# Side-chain replacements in a minibinder against an Fe2OG dioxygenase domain

A proline in a target loop sits at the heart of this site, with side chains from two binder helices gathered around it. The target is an Fe2OG dioxygenase domain-containing protein from Hyphomonadaceae, and its partner is a 73-residue minibinder. Every structure and effect described here is predicted, and none comes from a measurement.

Target sequence: MTTRSLFPTLIRTESLGAADLATRLEHVCWVLAEDDQAGNEWCEKQGYGGYTSYASLDDLPERFPEFAELKALLDPIAASFAEELLWDMAGLSLQLDAIWVNILEPDFGHSNHIHPGSVISGTFYVAIPDGAARLKLEDPRLSRMMAAPQLRDDVPEDRQRFVYLAPEAGQAIMWESWLRHEVPPNMGEEPRVSISFNYALKRA

Starting binder: MKREDLERMTLQEVQENILDIIAEAQYVVVNPGAKLSPESVEVLELVIDYYKDDENAKYANEFFAYALEYSRQ

The predicted pose of the binder on its target:
């Protein structure tokens, strides 16, 4: 008698070993929160609890050496993840399409948006107070489970319907962009600083 | 999908309701010679127009515009 596991959802976690870069990025993120008026206006309009450059800036790697350095570290990880996903990359190029800052004040969370045209999404964790670093992932089949009963309390991670990850500063997490996810409220006492990104496929 | 449908939905709900069209658009972007169905063209043009001034739709609308352009080649 055998039971097979099918349709695995892959999550890539990398420790970039870049504590100096994370410190420099944190400084730049706070400079942006001070100086990016369009971003702050968008945040007030949307009720975003903190600062994000999501709608206001699309050129961070060209604007700041720290973001160019981060991109240089992320690009090979995204390429390695695409290879592990077994994608046929003939005639295609995987490219960073968007990268933005998130600073979440205590007690605020963030619903993610789907990004049509993105294939790999992720977050680099810059400054993560104790109790703040949660990423909530949802089983993509949840809407089809219908009358399935509750699971037991001792279910292994790869069998849960919601998985909560607690990444640390200096880590990047990547997933396929179709995976529904969110950032639960920051339960820490200090702002949570992260950098999110999307990769898209282009014709080579 | 009609304009009246969009008036009752959030941006996220709209995008989740057209996942098959998003997949078709991606196929067109990465496969030379592929074309969008006339129905998908109509929906994408409506969505682009409805959200043309919405900063949250900026990247999605750019992607949809690429797919429409590639489909016309």
């Amino acid at each position: 008698m055998t039971t097979r596991s099918l349709f695995p959802t892959l999550i890539r976690t990398e420790s970039l070993g870049a504590a100096d870069l994370a410190t420099r990025l944190e400084h730049v993120c706070w400079v942006l929160a001070e100086d990016d008026q369009a971003g702050n206006e968008w945040c007030e309009k949307q009720g975003y609890g903190g600062y994000t450059s999501y709608a206001s800036l699309d050129d961070l790697p060209e604007r700041f050496p720290e973001f160019a350095e981060l991109k240089a570290l992320l690009d090979p990880i995204a390429a390695s993840f695409a290879e592990e996903l077994l994608w046929d990359m003939a005639g295609l190029s995987l490219q960073l399409d968007a990268i933005w800052v998130n600073i979440l004040e205590p007690d605020f969370g963030h619903s993610n948006h789907i990004h049509p045209g993105s294939v790999i999404s992720g977050t680099f964790y810059v400054a993560i107070p104790d109790g703040a670093a949660r990423l909530k992932l949802e089983d993509p089949r949840l809407s089809r489970m219908m009358a399935a009963p509750q699971l037991r309390d001792d279910v292994p991670e790869d069998r849960q319907r919601f998985v909560y990850l607690a990444p640390e500063a200096g880590q990047a997490i990547m997933w396929e962009s179709w995976l529904r996810h969110e950032v639960p409220p920051n339960m820490g006492e200090e702002p949570r600083v992260s950098i999110s990104f999307n990769y898209a496929l282009k014709r080579a | 999908m009609k304009r009246e449908d969009l008036e009752r939905m959030t941006l996220q709900e709209v995008q989740e309701n057209i996942l098959d069209i998003i997949a078709e658009a991606q196929y067109v972007v990465v496969n030379p010679g592929a074309k969008l169905s006339p129905e998908s063209v109509e929906v994408l043009e409506l969505v682009i127009d409805y959200y043309k001034d919405d900063e949250n739709a900026k990247y999605a609308n750019e992607f949809f515009a690429y797919a429409l352009e590639y489909s016309r080649q």

That proline is P116, and the binder meets it with helices 2 and 4. Each design is compared with the baseline, the best binder so far, which at first is the starting sequence.

## Q12W+Q15R

Both replacements lie in helix 2, where Q12 grazes target N112 and R180, and Q15 rests against target I114 and P116. Together they are predicted to impair binding. No reliable pose emerges, so neither can be blamed alone, and both glutamines stay.

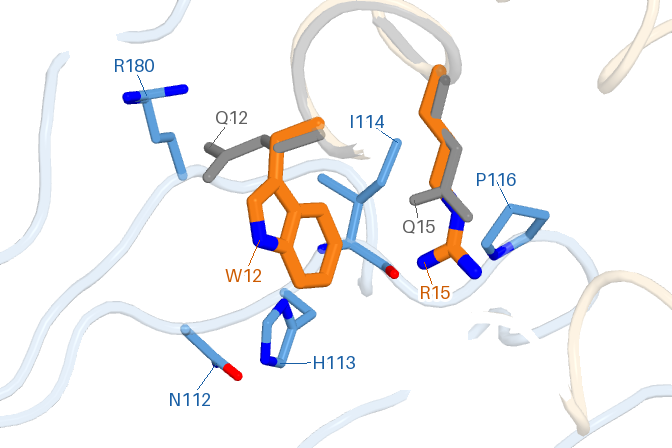
Q12W+Q15R is laid onto the baseline pose near target N112, H113, I114, P116 and R180, with old side chains gray, new ones orange and target residues blue. Only one of the repeated predictions is pictured each time, with dashes for its possible hydrogen bonds; the discussion ignores those that don't recur across predictions.

## K58H

K58, in helix 4, forms a salt bridge with target D58. Histidine leaves predicted binding about the same. It only brushes D58, which suggests that this bridge contributes little. The baseline keeps lysine.

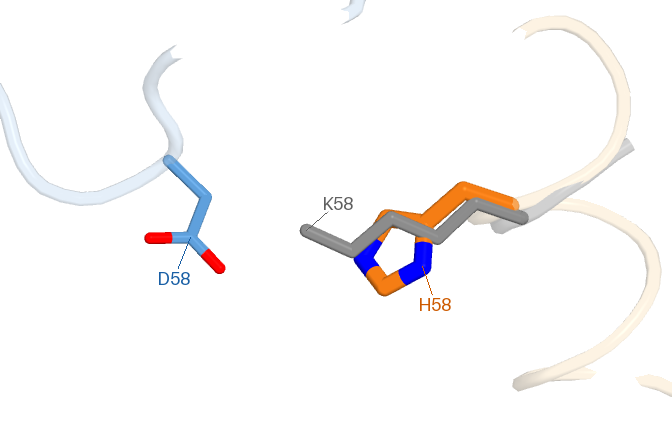
K58H is shown beside target D58.

## V30Q

V30, in helix 2, nestles against target L92 and L201. Glutamine is expected to hurt and is not adopted. The binder cannot be placed with confidence, but a polar amide plausibly suits these leucines less than a compact hydrophobic group does.

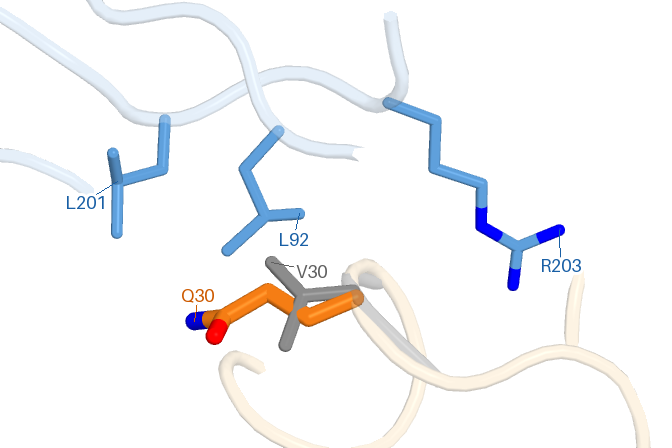
V30Q is overlaid on the baseline pose with target L92, L201 and R203.

## N31S

The binder's loop residue N31 makes only glancing contact with target R203. Serine is predicted to impair binding, so asparagine remains. There is no trustworthy pose, and so faint an original contact does not explain the loss.

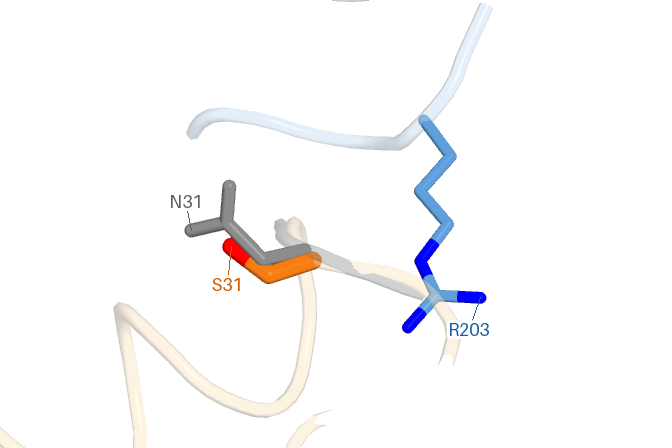
N31S is placed on the baseline pose near target R203.

## Q15Y+N56E

Q15 lies against target I114 and P116, while N56, in helix 4, touches target W42 and hydrogen-bonds to it. This pair is predicted to improve binding greatly, and the design becomes the baseline.

Y15 keeps the same partners, and E56 hydrogen-bonds to target H113. Elsewhere, binder Q12 gains a hydrogen bond to the I114 backbone, and binder E55 settles against target A55. An aromatic ring may cover the nonpolar I114 and P116 better than an amide, although this design cannot divide the credit between its replacements.

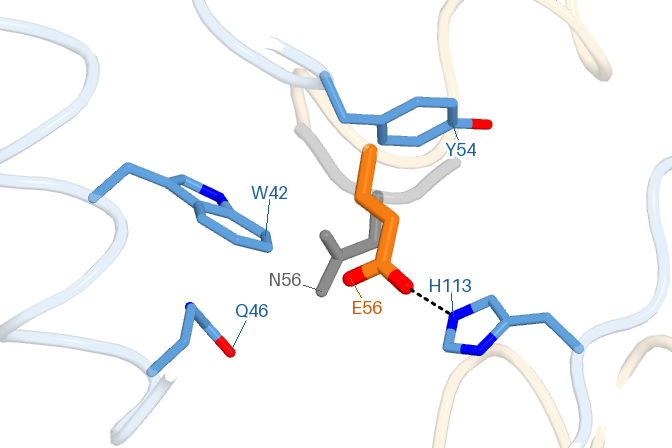
N56E is shown with target W42, Q46, Y54 and H113.

## E62R

E62, in helix 4, has no lasting contact with the target. Arginine is expected to help and is carried forward. R62 forms a salt bridge with target D97 and hydrogen-bonds to its backbone, while binder Y59 gains contact with target D58. The likely reason is that a long, positive side chain can engage an aspartate that glutamate would repel.

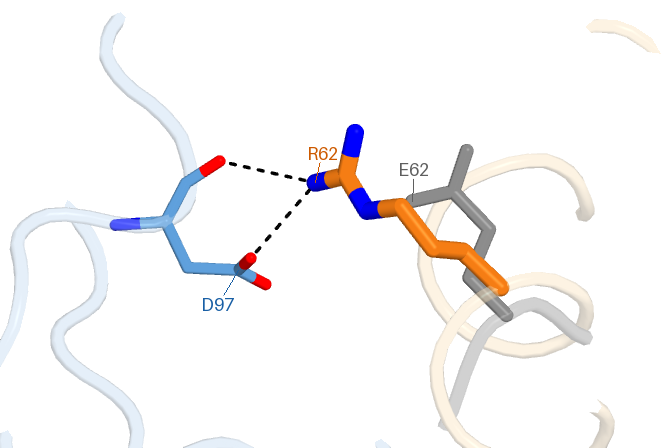
E62R is shown with target D97.

## L19I

In helix 2, L19 just reaches target I114. Its isomer isoleucine is predicted to be roughly neutral. I19 sits more fully against I114, but an added contact need not bring an advantage, and leucine stays.

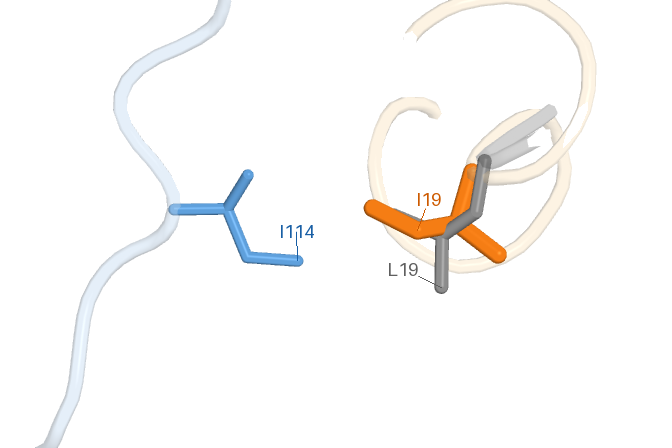
L19I appears beside target I114.

## Y59F

Y59, in helix 4, lies against target Y54, D58 and A98. Removing its hydroxyl is expected to hurt, so tyrosine is retained.

F59 keeps D58 and A98 but loses Y54. Binder R62 also loses its hydrogen bond to the D97 backbone, and Q12 its packing against I114. The hydroxyl may help seat the ring and its neighbors, even though no hydrogen bond is seen for it.

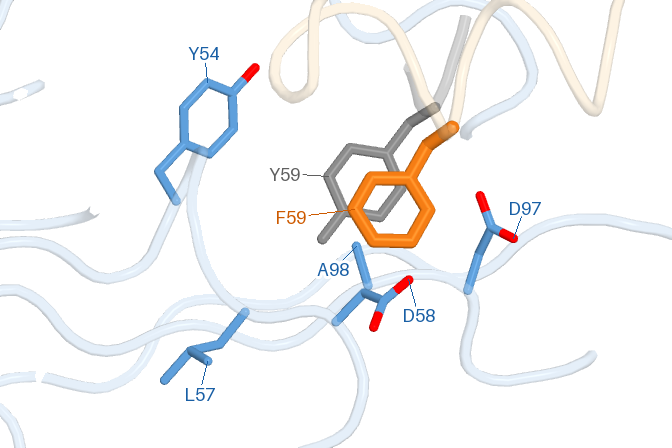
Y59F is shown among target Y54, L57, D58, D97 and A98.

## N31D

N31, at the fringe of target R203, now becomes aspartate. The replacement is predicted to impair binding and is dropped. D31 skims R203 just as lightly, so contacts offer no explanation. Since serine also fares worse, the asparagine amide may support the shape of the binder's own loop.

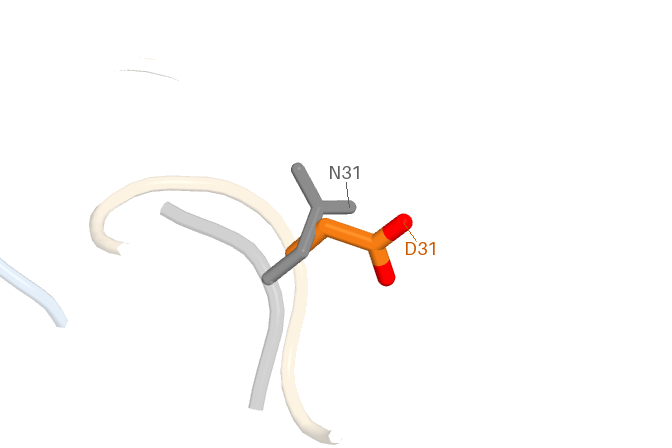
N31D is shown with no target residue close enough to draw.

## Y66I

In the baseline, Y66 of helix 4 leans on target K202. Isoleucine is expected to make little difference. It has no persistent target contact, suggesting that the K202 interaction is dispensable. The baseline is unchanged.

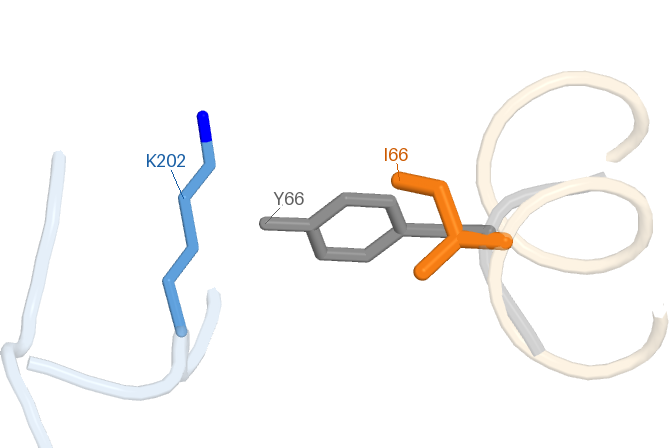
Y66I is shown near target K202.

## Q26L

Q26, in helix 2, lightly touches target G117, V119 and L201. Leucine is expected to hurt, and glutamine stays. L26 does fit against V119, so the contacts leave the result unexplained. Perhaps the amide suits this space better than a branched hydrocarbon.

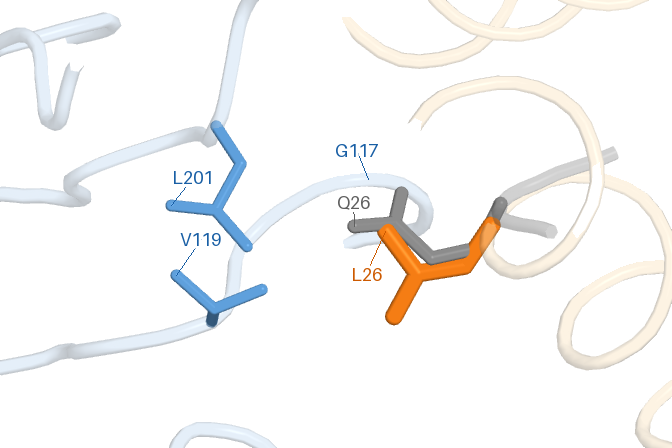
Q26L appears with target G117, V119 and L201.

## Y66F

This replacement removes the hydroxyl from Y66 but keeps the ring beside target K202. Predicted binding is essentially unchanged, and tyrosine remains. Like isoleucine, F66 makes no steady target contact, further evidence that this position is tolerant.

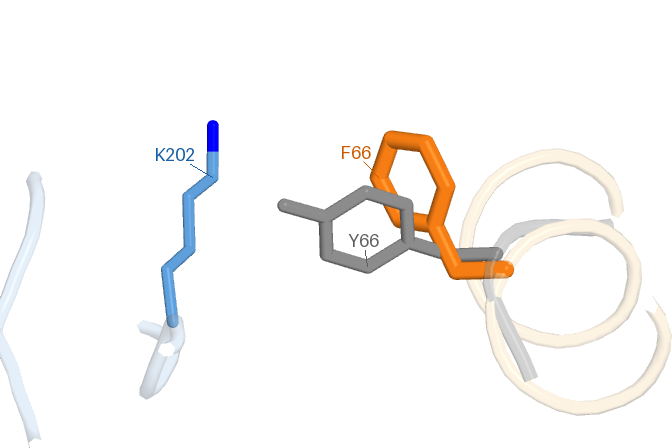
Y66F is shown near target K202.

## Q26D+F64M

Q26 borders target G117, V119 and L201, while F64, in helix 4, presses on target P116. The combination is predicted to impair binding severely and is discarded. No dependable pose is found. A charge near nonpolar residues could be costly, as could losing a ring against the proline, but the effects cannot be separated.

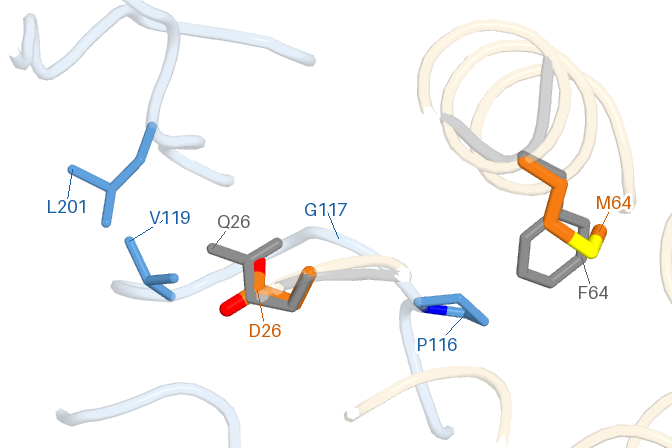
Q26D+F64M is laid onto the baseline pose with target P116, G117, V119 and L201.

## E55P

E55, early in helix 4, contacts target A55. Proline is predicted to improve binding and joins the baseline. P55 touches the same alanine, so no new partner accounts for the gain. Proline restricts the backbone and often suits a helix's first turn, so it may steady this end of the helix.

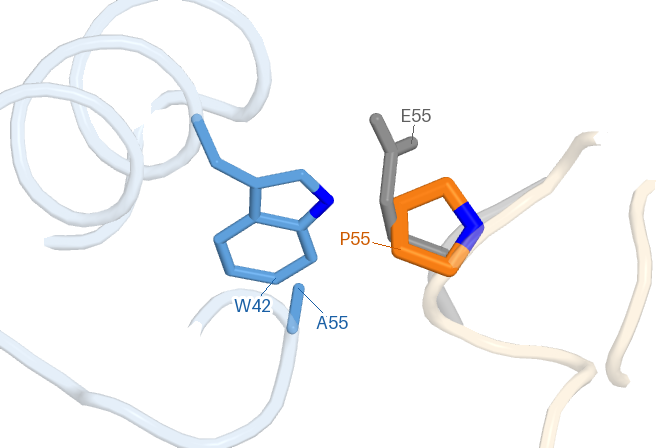
E55P is shown with target W42 and A55.

## Y15M

Y15 covers target I114 and P116. Methionine is expected to hurt, so tyrosine is kept. M15 reaches both residues, but binder E16 loses its salt bridge with target R180. A rigid ring probably holds this region in place better than a flexible chain does.

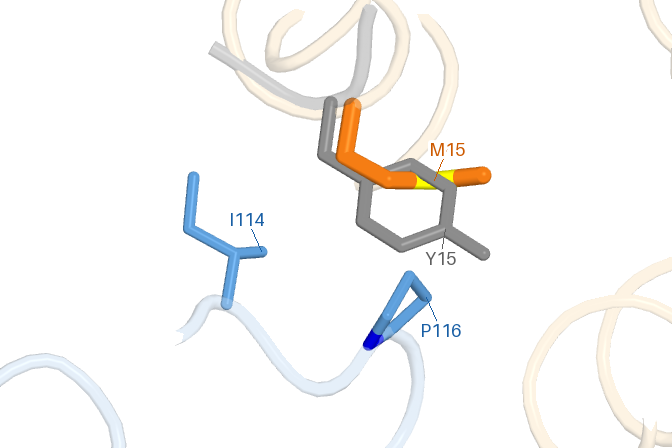
Y15M appears against target I114 and P116.

## V29F+F64L

V29, in helix 2, hydrogen-bonds through its backbone to target R203, and F64 rests on target P116. These replacements are expected to hurt badly, and neither is kept.

F29 preserves the backbone bond and adds contact with target L201 and K202. L64 has no stable target contact, and binder Q12 and E16 no longer pack against I114. Both designs that replace F64 fare far worse, which hints that its ring matters, but neither isolates it. The bulky F29 could also shift helix 2.

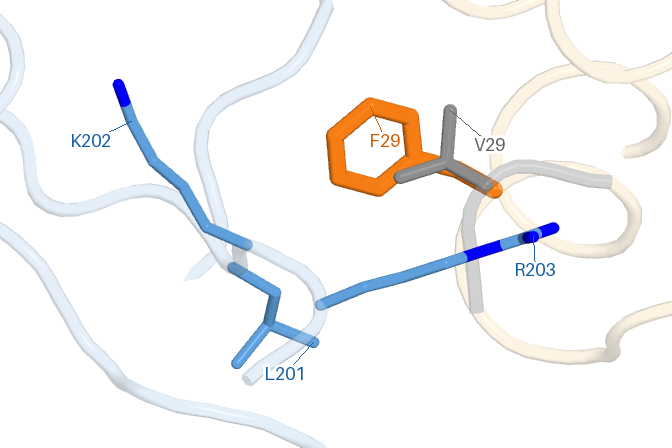
V29F is shown with target L201, K202 and R203.

## The resulting binder

The best design carries Q15Y+E55P+N56E+E62R and is predicted to bind far better than the starting sequence.

Final binder: MKREDLERMTLQEVYENILDIIAEAQYVVVNPGAKLSPESVEVLELVIDYYKDDPEAKYANRFFAYALEYSRQ

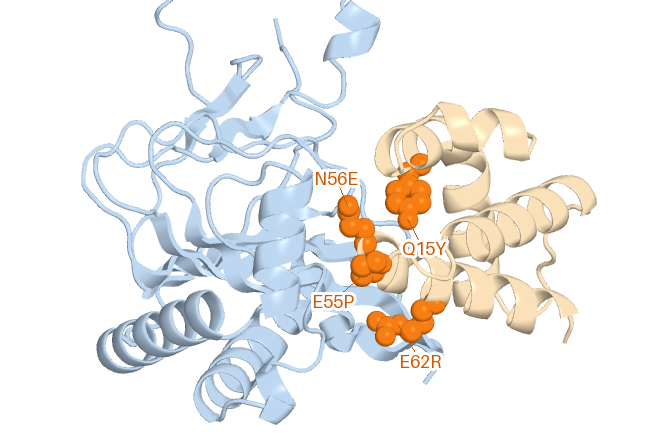
The whole final complex shows the target in pale blue and the binder in pale orange, with side chains that differ from the start as orange spheres.

## What this target wants from a binder

The predictions favor nonpolar and aromatic cover for the target loop around I114 and P116. Binder Y15, I22, A60, F63 and F64 surround the proline, with tyrosine preferred to methionine at position 15. Nearby, binder Q12 hydrogen-bonds to the I114 backbone and E16 pairs with target R180.

Along helix 4, they favor proline at 55, tyrosine at 59 and arginine at 62, facing target D97. E56 hydrogen-bonds to target W42 in the final model and to H113 in an earlier one, so its role is less certain. Toward the end of helix 2, the backbones of V28 and V29 hold target R203, while a small hydrophobic residue at 30 suits target L92 and L201.

Binder positions 19, 58 and 66 tolerate the replacements tried. The predictions argue against glutamine at 30, against giving up the amides of Q26 and N31, and against removing the Y59 hydroxyl. More tentatively, because the evidence comes from paired replacements, they also favor keeping the ring of F64 against the target's proline.